Researcher: The target is ferrous iron transport protein A from Methanocorpusculum: MQMTSQSVALDCIPCGSQATVVSLRHGAEITRRLLELGVTRGTHLTVLGKAPLGDPMFVRIRGCQIAMRIAEAGQISVVKDGVWTLAAVPAGHTVRVTEVLPDTGITSRLLELGVTKGSSIRILGAAPLGDPMTISVRGCQFAIRRHEAENILVELAA

The starting minibinder is: GSPDYRMILEVPEEGSNNKYRGRAFISFEGKESELLMEFKNLPIKSEKELFKVMAKAWNKAEKKAEKEYEKYLKEQ

Structure prediction before any mutation:
Amino acid sequence: MQMTSQSVALDCIPCGSQATVVSLRHGAEITRRLLELGVTRGTHLTVLGKAPLGDPMFVRIRGCQIAMRIAEAGQISVVKDGVWTLAAVPAGHTVRVTEVLPDTGITSRLLELGVTKGSSIRILGAAPLGDPMTISVRGCQFAIRRHEAENILVELAA
Amino acid sequence: GSPDYRMILEVPEEGSNNKYRGRAFISFEGKESELLMEFKNLPIKSEKELFKVMAKAWNKAEKKAEKEYEKYLKEQ
Repeated sequence: MQMTSQSVALDCIPCGSQATVVSLRHGAEITRRLLELGVTRGTHLTVLGKAPLGDPMFVRIRGCQIAMRIAEAGQISVVKDGVWTLAAVPAGHTVRVTEVLPDTGITSRLLELGVTKGSSIRILGAAPLGDPMTISVRGCQFAIRRHEAENILVELAA
Repeated sequence: GSPDYRMILEVPEEGSNNKYRGRAFISFEGKESELLMEFKNLPIKSEKELFKVMAKAWNKAEKKAEKEYEKYLKEQ
């Protein structure tokens, strides 16, 4: 399967996904506000979700949580960064943890392995049925079960 | 449909534990954004509560924005 970077509107990015800003609509007043926050071409963001009625949309950018209308998010062009569950990443790739989803039993074990937001993980392989997976964290090799890896959101490194 | 004004709500992660500031800005077509509303002690204790608290703050800001828009229209 081909992974292709393509420019899309921010409001099309799924919850939990990361994206990189390509452009902001010139002359828009809300665009000026985002520029003052340091949101420019090349700025990374994470989509946090949408309010229960589907509007506004929530994003995290440069340490700030921002709510904006879906219509305004639609004026921001981004390239969707590949955000995967760790379980979906093929061997040979290096990824960075963007979020560890809540799960009390699994969260404690992941912390012991050094799997936290910002950690780098290299996928070394998986058993024939896809469980467990072998990963490398900080130079140490671990086996991780598929259901544990499904709770880890990652971005593919270049 | 869409309103003829734009709004954004910002909640920086800075500050003391569980006490977050929020700022909502409004901009009318052709004008620069301006501070609409400030929230000084948003009670956010977890990521789940962050969304809930922000949604409530957004709704408050939207009500004020509608009033400000009505005033703006009368001044036109």

Modeller: None of these binders has been made or tested, and all structures and binding effects are predictions.

Researcher: What does S33P do in the binder?

Modeller: It ranks better. The starting design cannot be placed reliably on the target, whereas this variant can, with its loop proline resting against target R33. Proline restricts the backbone, so it may steady the loop. This becomes the current lead.

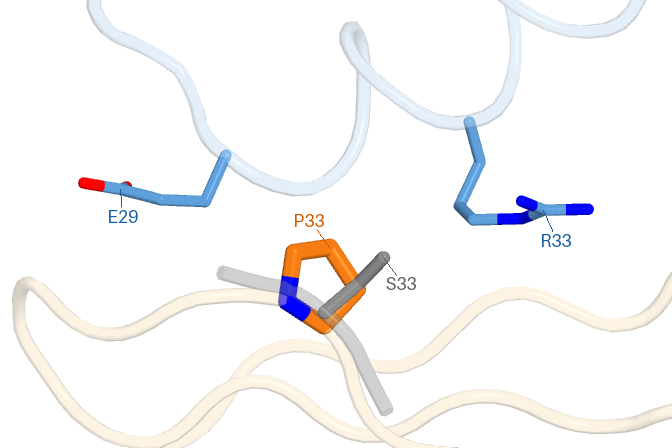
S33P near target E29 and R33, with the old side chain in gray, the new one in orange and target residues in blue. These views use one predicted model apiece and draw its polar contacts as dashes; the discussion ignores those that don't recur across predictions.

Researcher: And Y5S+F25Y?

Modeller: The pair ranks worse, and its placement becomes uncertain. In the current lead, loop residue Y5 grazes target R69, and F25, on the second strand, lies against target R33. Serine removes one ring and tyrosine adds a hydroxyl to the other; either could be responsible.

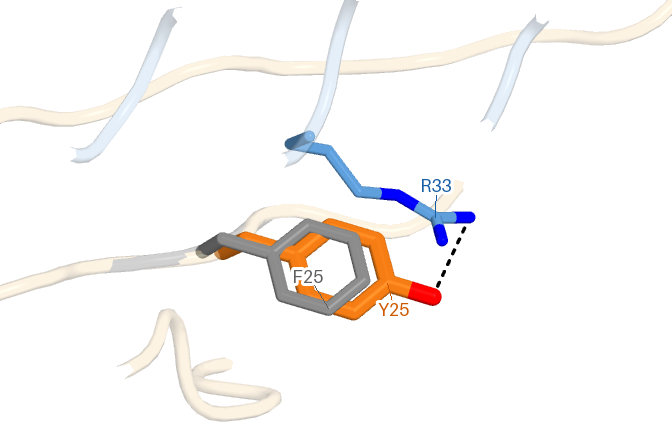
F25Y beside target R33.

Researcher: How does L9S+E10K+E13K+E47I fare?

Modeller: It is predicted to bind far worse, with no dependable binding position. On the binder's first strand, L9 pairs its backbone with target A67, E10 forms a salt bridge with target R33, and E13 forms one with target R60. E47, in the helix, also bridges to R60. Removing these acids and bringing lysines toward the arginines plausibly hurts, though no single mutation can be blamed.

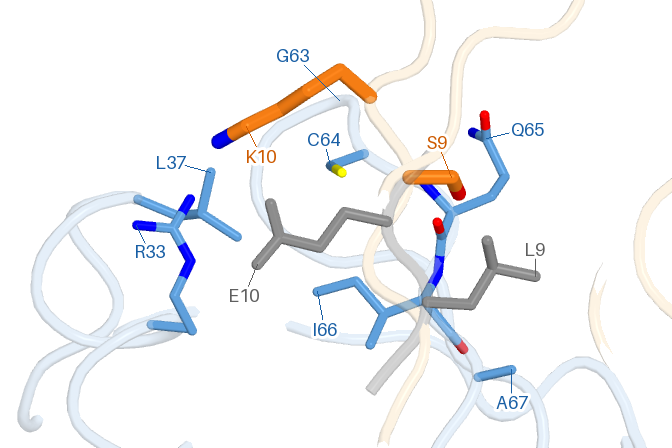
L9S and E10K laid onto the earlier design's pose, with target R33, L37 and G63 through A67.

Researcher: What about V11N?

Modeller: It underperforms badly in silico, leaving the arrangement unresolved. V11, also on the first strand, hydrogen bonds backbone to backbone with target Q65. Asparagine could make that bond too, but it favors strands much less than valine does, which may undermine the pairing.

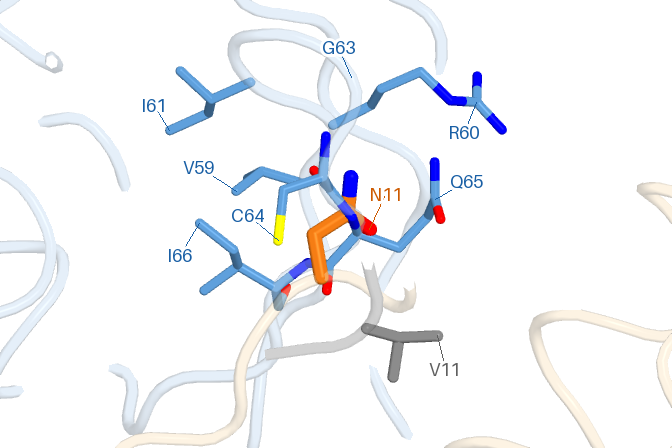
V11N laid onto the earlier design's pose, with target V59 through I61 and G63 through I66.

Researcher: What happens with E32P+A55L?

Modeller: This is predicted to boost binding greatly. In the helix, A55 scarcely reaches target F58, while leucine settles against both F58 and target A51. In the loop, E32 gives up a salt bridge with target R32, and proline only brushes R32 and target E29. Filling the hydrophobic space is an appealing explanation, but loop stiffening could contribute. Both mutations join the current lead.

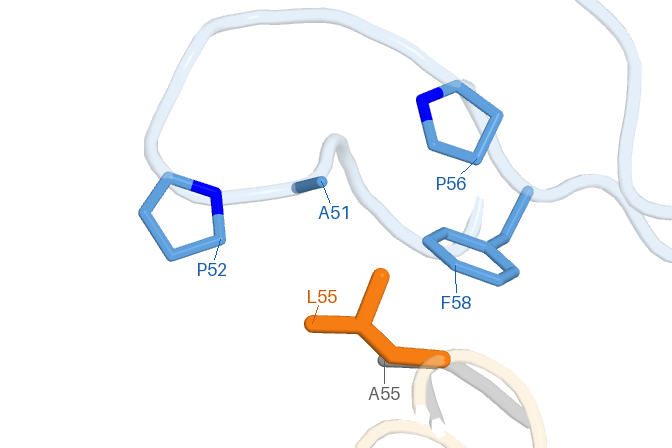
A55L among target A51, P52, P56 and F58.

Researcher: And F51L?

Modeller: It is predicted to be helpful, and is carried forward. In the helix, phenylalanine lies against target G49, K50 and F58. Leucine keeps F58 and reaches target L48 instead of the other two, suggesting that a smaller, branched side chain fits this hydrophobic patch better.

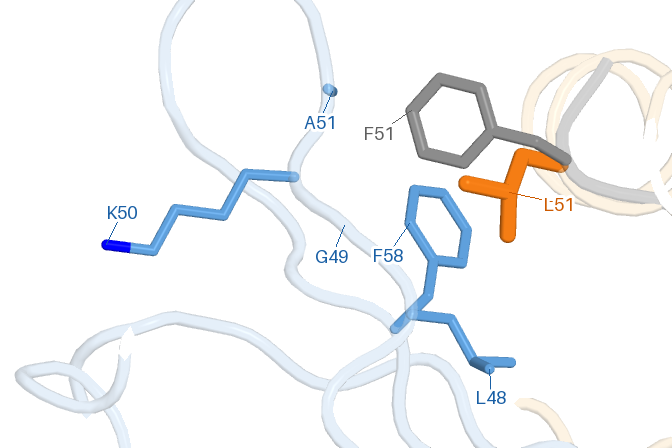
F51L with target L48 through A51 and F58.

Researcher: What does Y5D+L51F do?

Modeller: It ranks far worse. Restoring phenylalanine undoes the previous gain and loses target L48. Binder Y5 by now leans on and hydrogen bonds to target R69; aspartate keeps the backbone bond and makes a salt bridge, but lacks the ring. Binder R6 and S27 also leave target I30. The new charge pair does not rescue the combination.

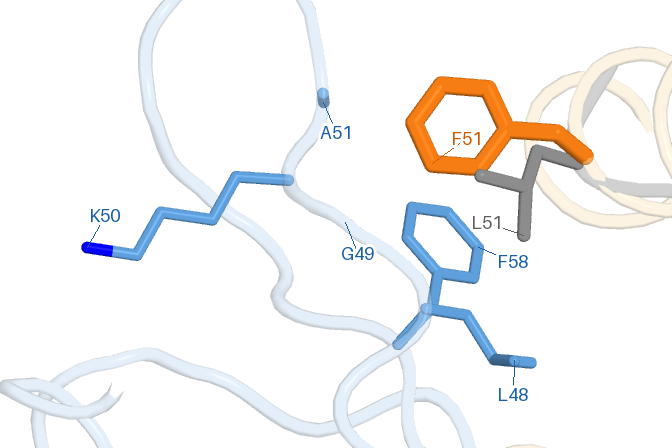
L51F with target L48 through A51 and F58.

Researcher: How about L51I?

Modeller: It is predicted to be harmless, ranking about the same. Isoleucine keeps target L48 and F58 and adds G49, so either aliphatic shape seems to fit. The current lead retains leucine.

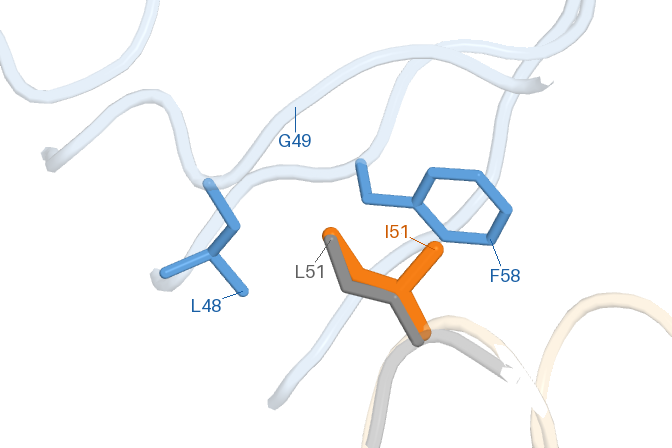
L51I beside target L48, G49 and F58.

Researcher: And I8V?

Modeller: It is predicted to diminish binding sharply. From the first strand, I8 nestles among target I30, R33, L34 and I66. Valine, one carbon smaller, reaches only I30 and R33, and binder R6 and S27 lose I30. Isoleucine's extra reach probably helps seat the strand.

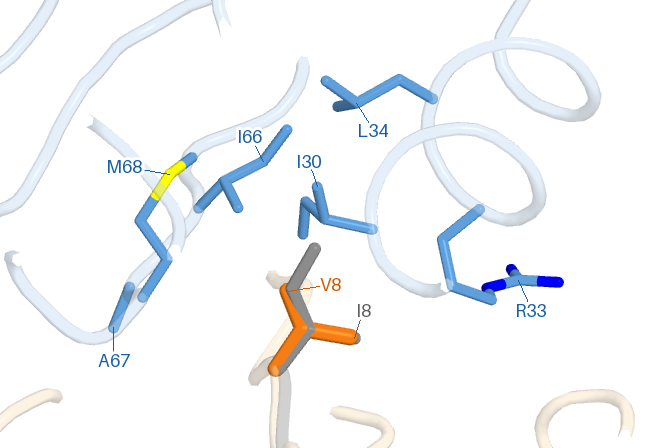
I8V with target I30, R33, L34, I66, A67 and M68.

Researcher: What is the effect of L9R?

Modeller: It ranks much worse, and the binder no longer has a reliable placement. L9 both pairs with target A67 through its backbone and rests against it. A long, charged side chain may be a poor substitute at this nonpolar contact, especially on an arginine-rich target surface.

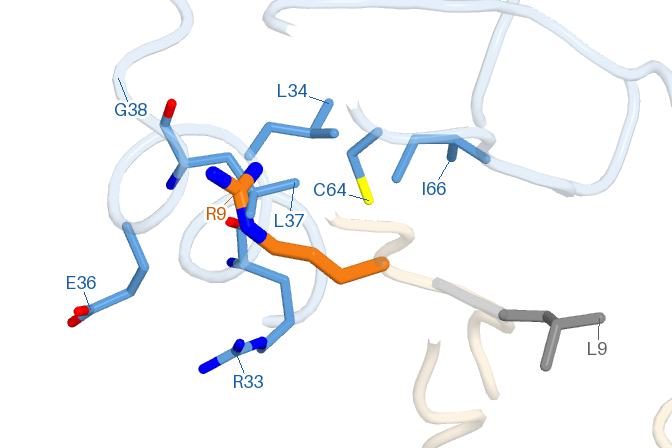
L9R laid onto the earlier design's pose, with target R33, L34, E36, L37, G38, C64 and I66.

Researcher: And M7L+L55M?

Modeller: The pair underperforms in silico. Position 7, on the first strand, makes only glancing contacts with either residue. Methionine at 55 keeps target A51 and F58 and adds P56, but elsewhere binder R6 and S27 lose target I30, and E10 loses target I66. The local contacts alone do not explain the decline.

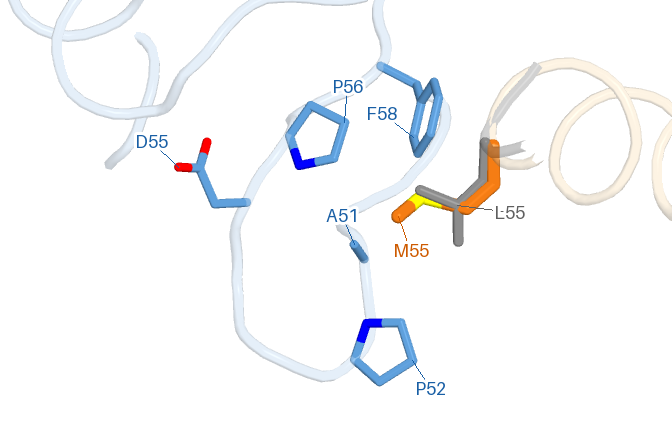
L55M with target A51, P52, D55, P56 and F58.

Researcher: What about E10Q?

Modeller: It is predicted to be harmful. Binder E10 forms a salt bridge with target R33 and lies against target L37 and I66. Glutamine keeps L37, but loses I66 and offers R33 only a neutral hydrogen bond. Since the shapes are so similar, the negative charge probably matters.

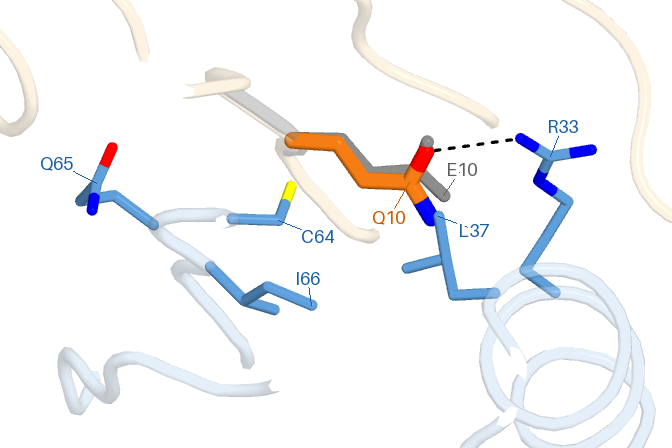
E10Q with target R33, L37, C64, Q65 and I66.

Researcher: How does E10K+F25A do?

Modeller: It is predicted to bind far worse. Lysine lies along target L37, C64 and I66 but cannot form the salt bridge with target R33, and alanine hardly reaches R33 where F25 rested on it. Weakening both contacts with that arginine is a likely cause.

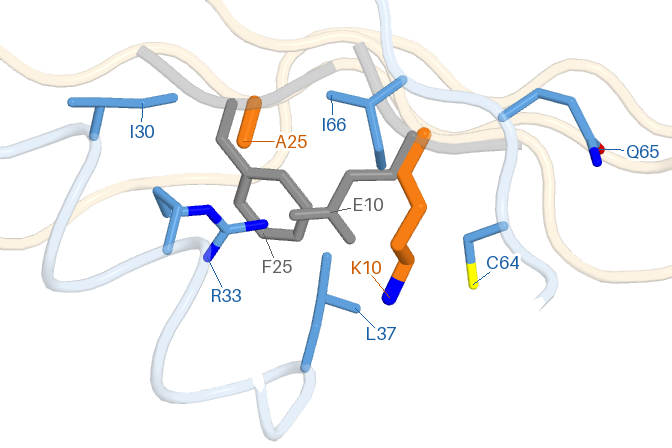
E10K and F25A with target I30, R33, L37, C64, Q65 and I66.

Researcher: And I8E+E10R+K19T+E34I?

Modeller: The set ranks far worse. Binder E8 gains a salt bridge to target R33 but abandons target I30, L34 and I66. Binder R10 bridges to target E36, yet brings positive charge close to R33. Binder positions 19 and 34 have no lasting target contact before or after. The new bridges apparently cannot offset the lost hydrophobic fit and the repulsion.

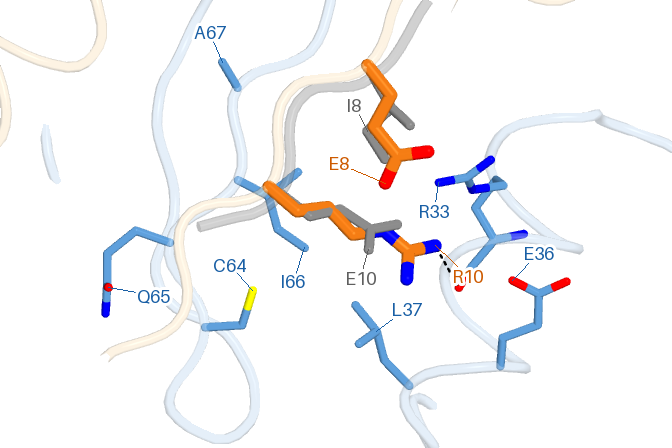
E10R and I8E with target R33, E36, L37 and C64 through A67.

Researcher: What does L9W+V11Q+L55I+E62Q give?

Modeller: It underperforms severely in silico, with no trustworthy placement. It alters both strand residues that pair with target A67 and Q65, reshapes the helix contact with target A51 and F58, and removes the charge behind binder E62's salt bridge to target R69. Their separate effects cannot be untangled.

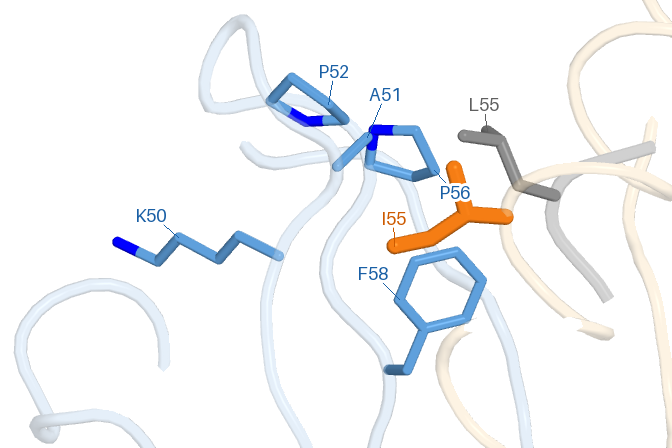
L55I with target K50, A51, P52, P56 and F58.

Researcher: And W58L?

Modeller: It is predicted to be very harmful, and the binding position becomes uncertain. This helix tryptophan spans target P56, A67, M68 and R69. Leucine is hydrophobic too, but may lack the broad, flat face needed to cover that surface.

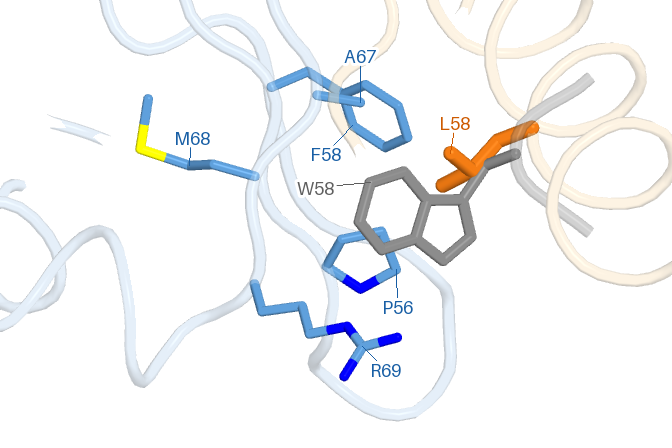
W58L with target P56, F58, A67, M68 and R69.

Researcher: How about V11I+P12A+F25L+L51R?

Modeller: It ranks worse. Binder I11 preserves the backbone pairing with target Q65, and L25 still meets target R33. However, A12 loses proline's contact with target C64, and neighboring binder E13 loses its backbone bond to target G63. Binder R51 hydrogen bonds to the backbone of target L48 but leaves F58. Looser strand pairing or charge in the hydrophobic patch could account for it.

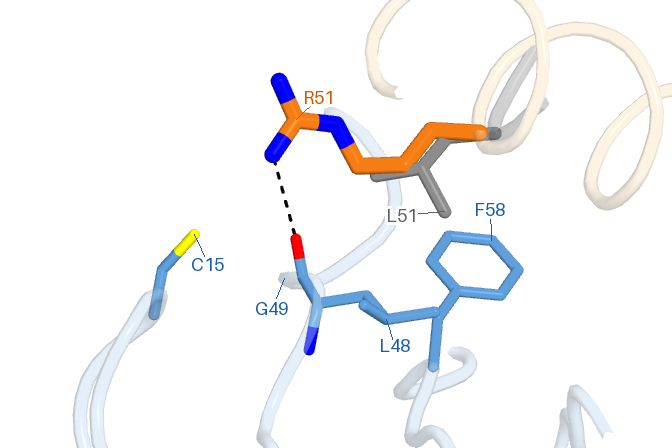
L51R with target C15, L48, G49 and F58.

Researcher: And R6F+P12K+P32K+W58F?

Modeller: This outperforms the current lead in silico and replaces it. On the first strand, R6 touches target I30 and forms a salt bridge with E72; phenylalanine gives up the bridge but spreads across target E29, I30, R33 and E72. Binder F58 keeps an aromatic face on target P56 and A67, losing M68 and R69. Both lysines make only faint contacts, while binder I8 trades target R33 and L34 for M68. The wider coverage by F6 may help, but its contribution is not isolated.

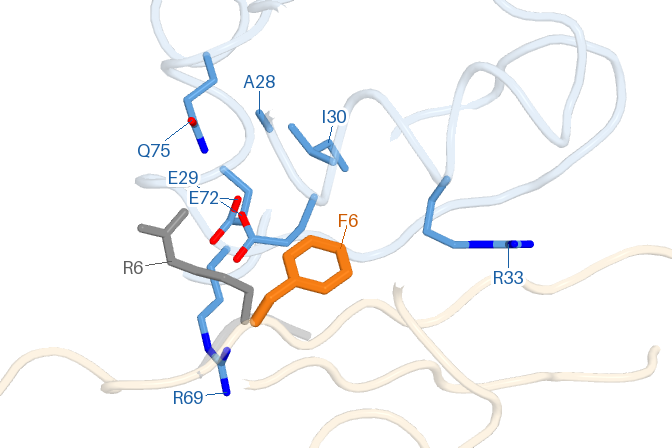
R6F with target A28, E29, I30, R33, R69, E72 and Q75.

Researcher: Which design is best overall?

Modeller: That last one, which ranks far better than the start and has a confidently predicted interface. Relative to the start, it carries R6F+P12K+E32K+S33P+F51L+A55L+W58F: GSPDYFMILEVKEEGSNNKYRGRAFISFEGKKPELLMEFKNLPIKSEKELLKVMLKAFNKAEKKAEKEYEKYLKEQ

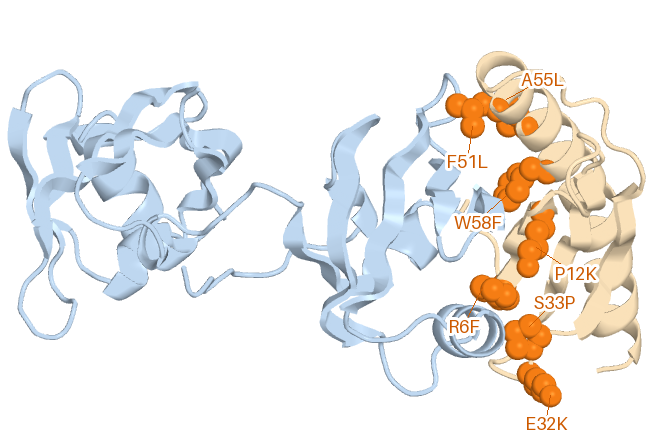
The final complex, with the target in pale blue, the binder in pale orange and side chains that differ from the start as orange spheres.

Researcher: What does this target want from a binder?

Modeller: The predictions favor a strand paired with target Q65 and A67, with leucine at binder position 9, a strand-friendly residue such as valine at 11, and isoleucine at 8 reaching target I30 and I66. Around target R33, they favor glutamate at 10 and proline at 33, with phenylalanines at 6 and 25 less firmly supported.

On the helix, they favor leucine or isoleucine at 51, leucine at 55 and an aromatic ring at 58, covering the target's L48, A51, P56, F58 and A67. Binder M54 also lies on this patch, and E47 and E62 pair with target R60 and R69, though none is varied alone.

They argue against shrinking I8, putting arginine at 9 or asparagine at 11, neutralizing or reversing E10, and using phenylalanine at 51 or leucine at 58. They also caution against giving up a snug hydrophobic contact for a new salt bridge.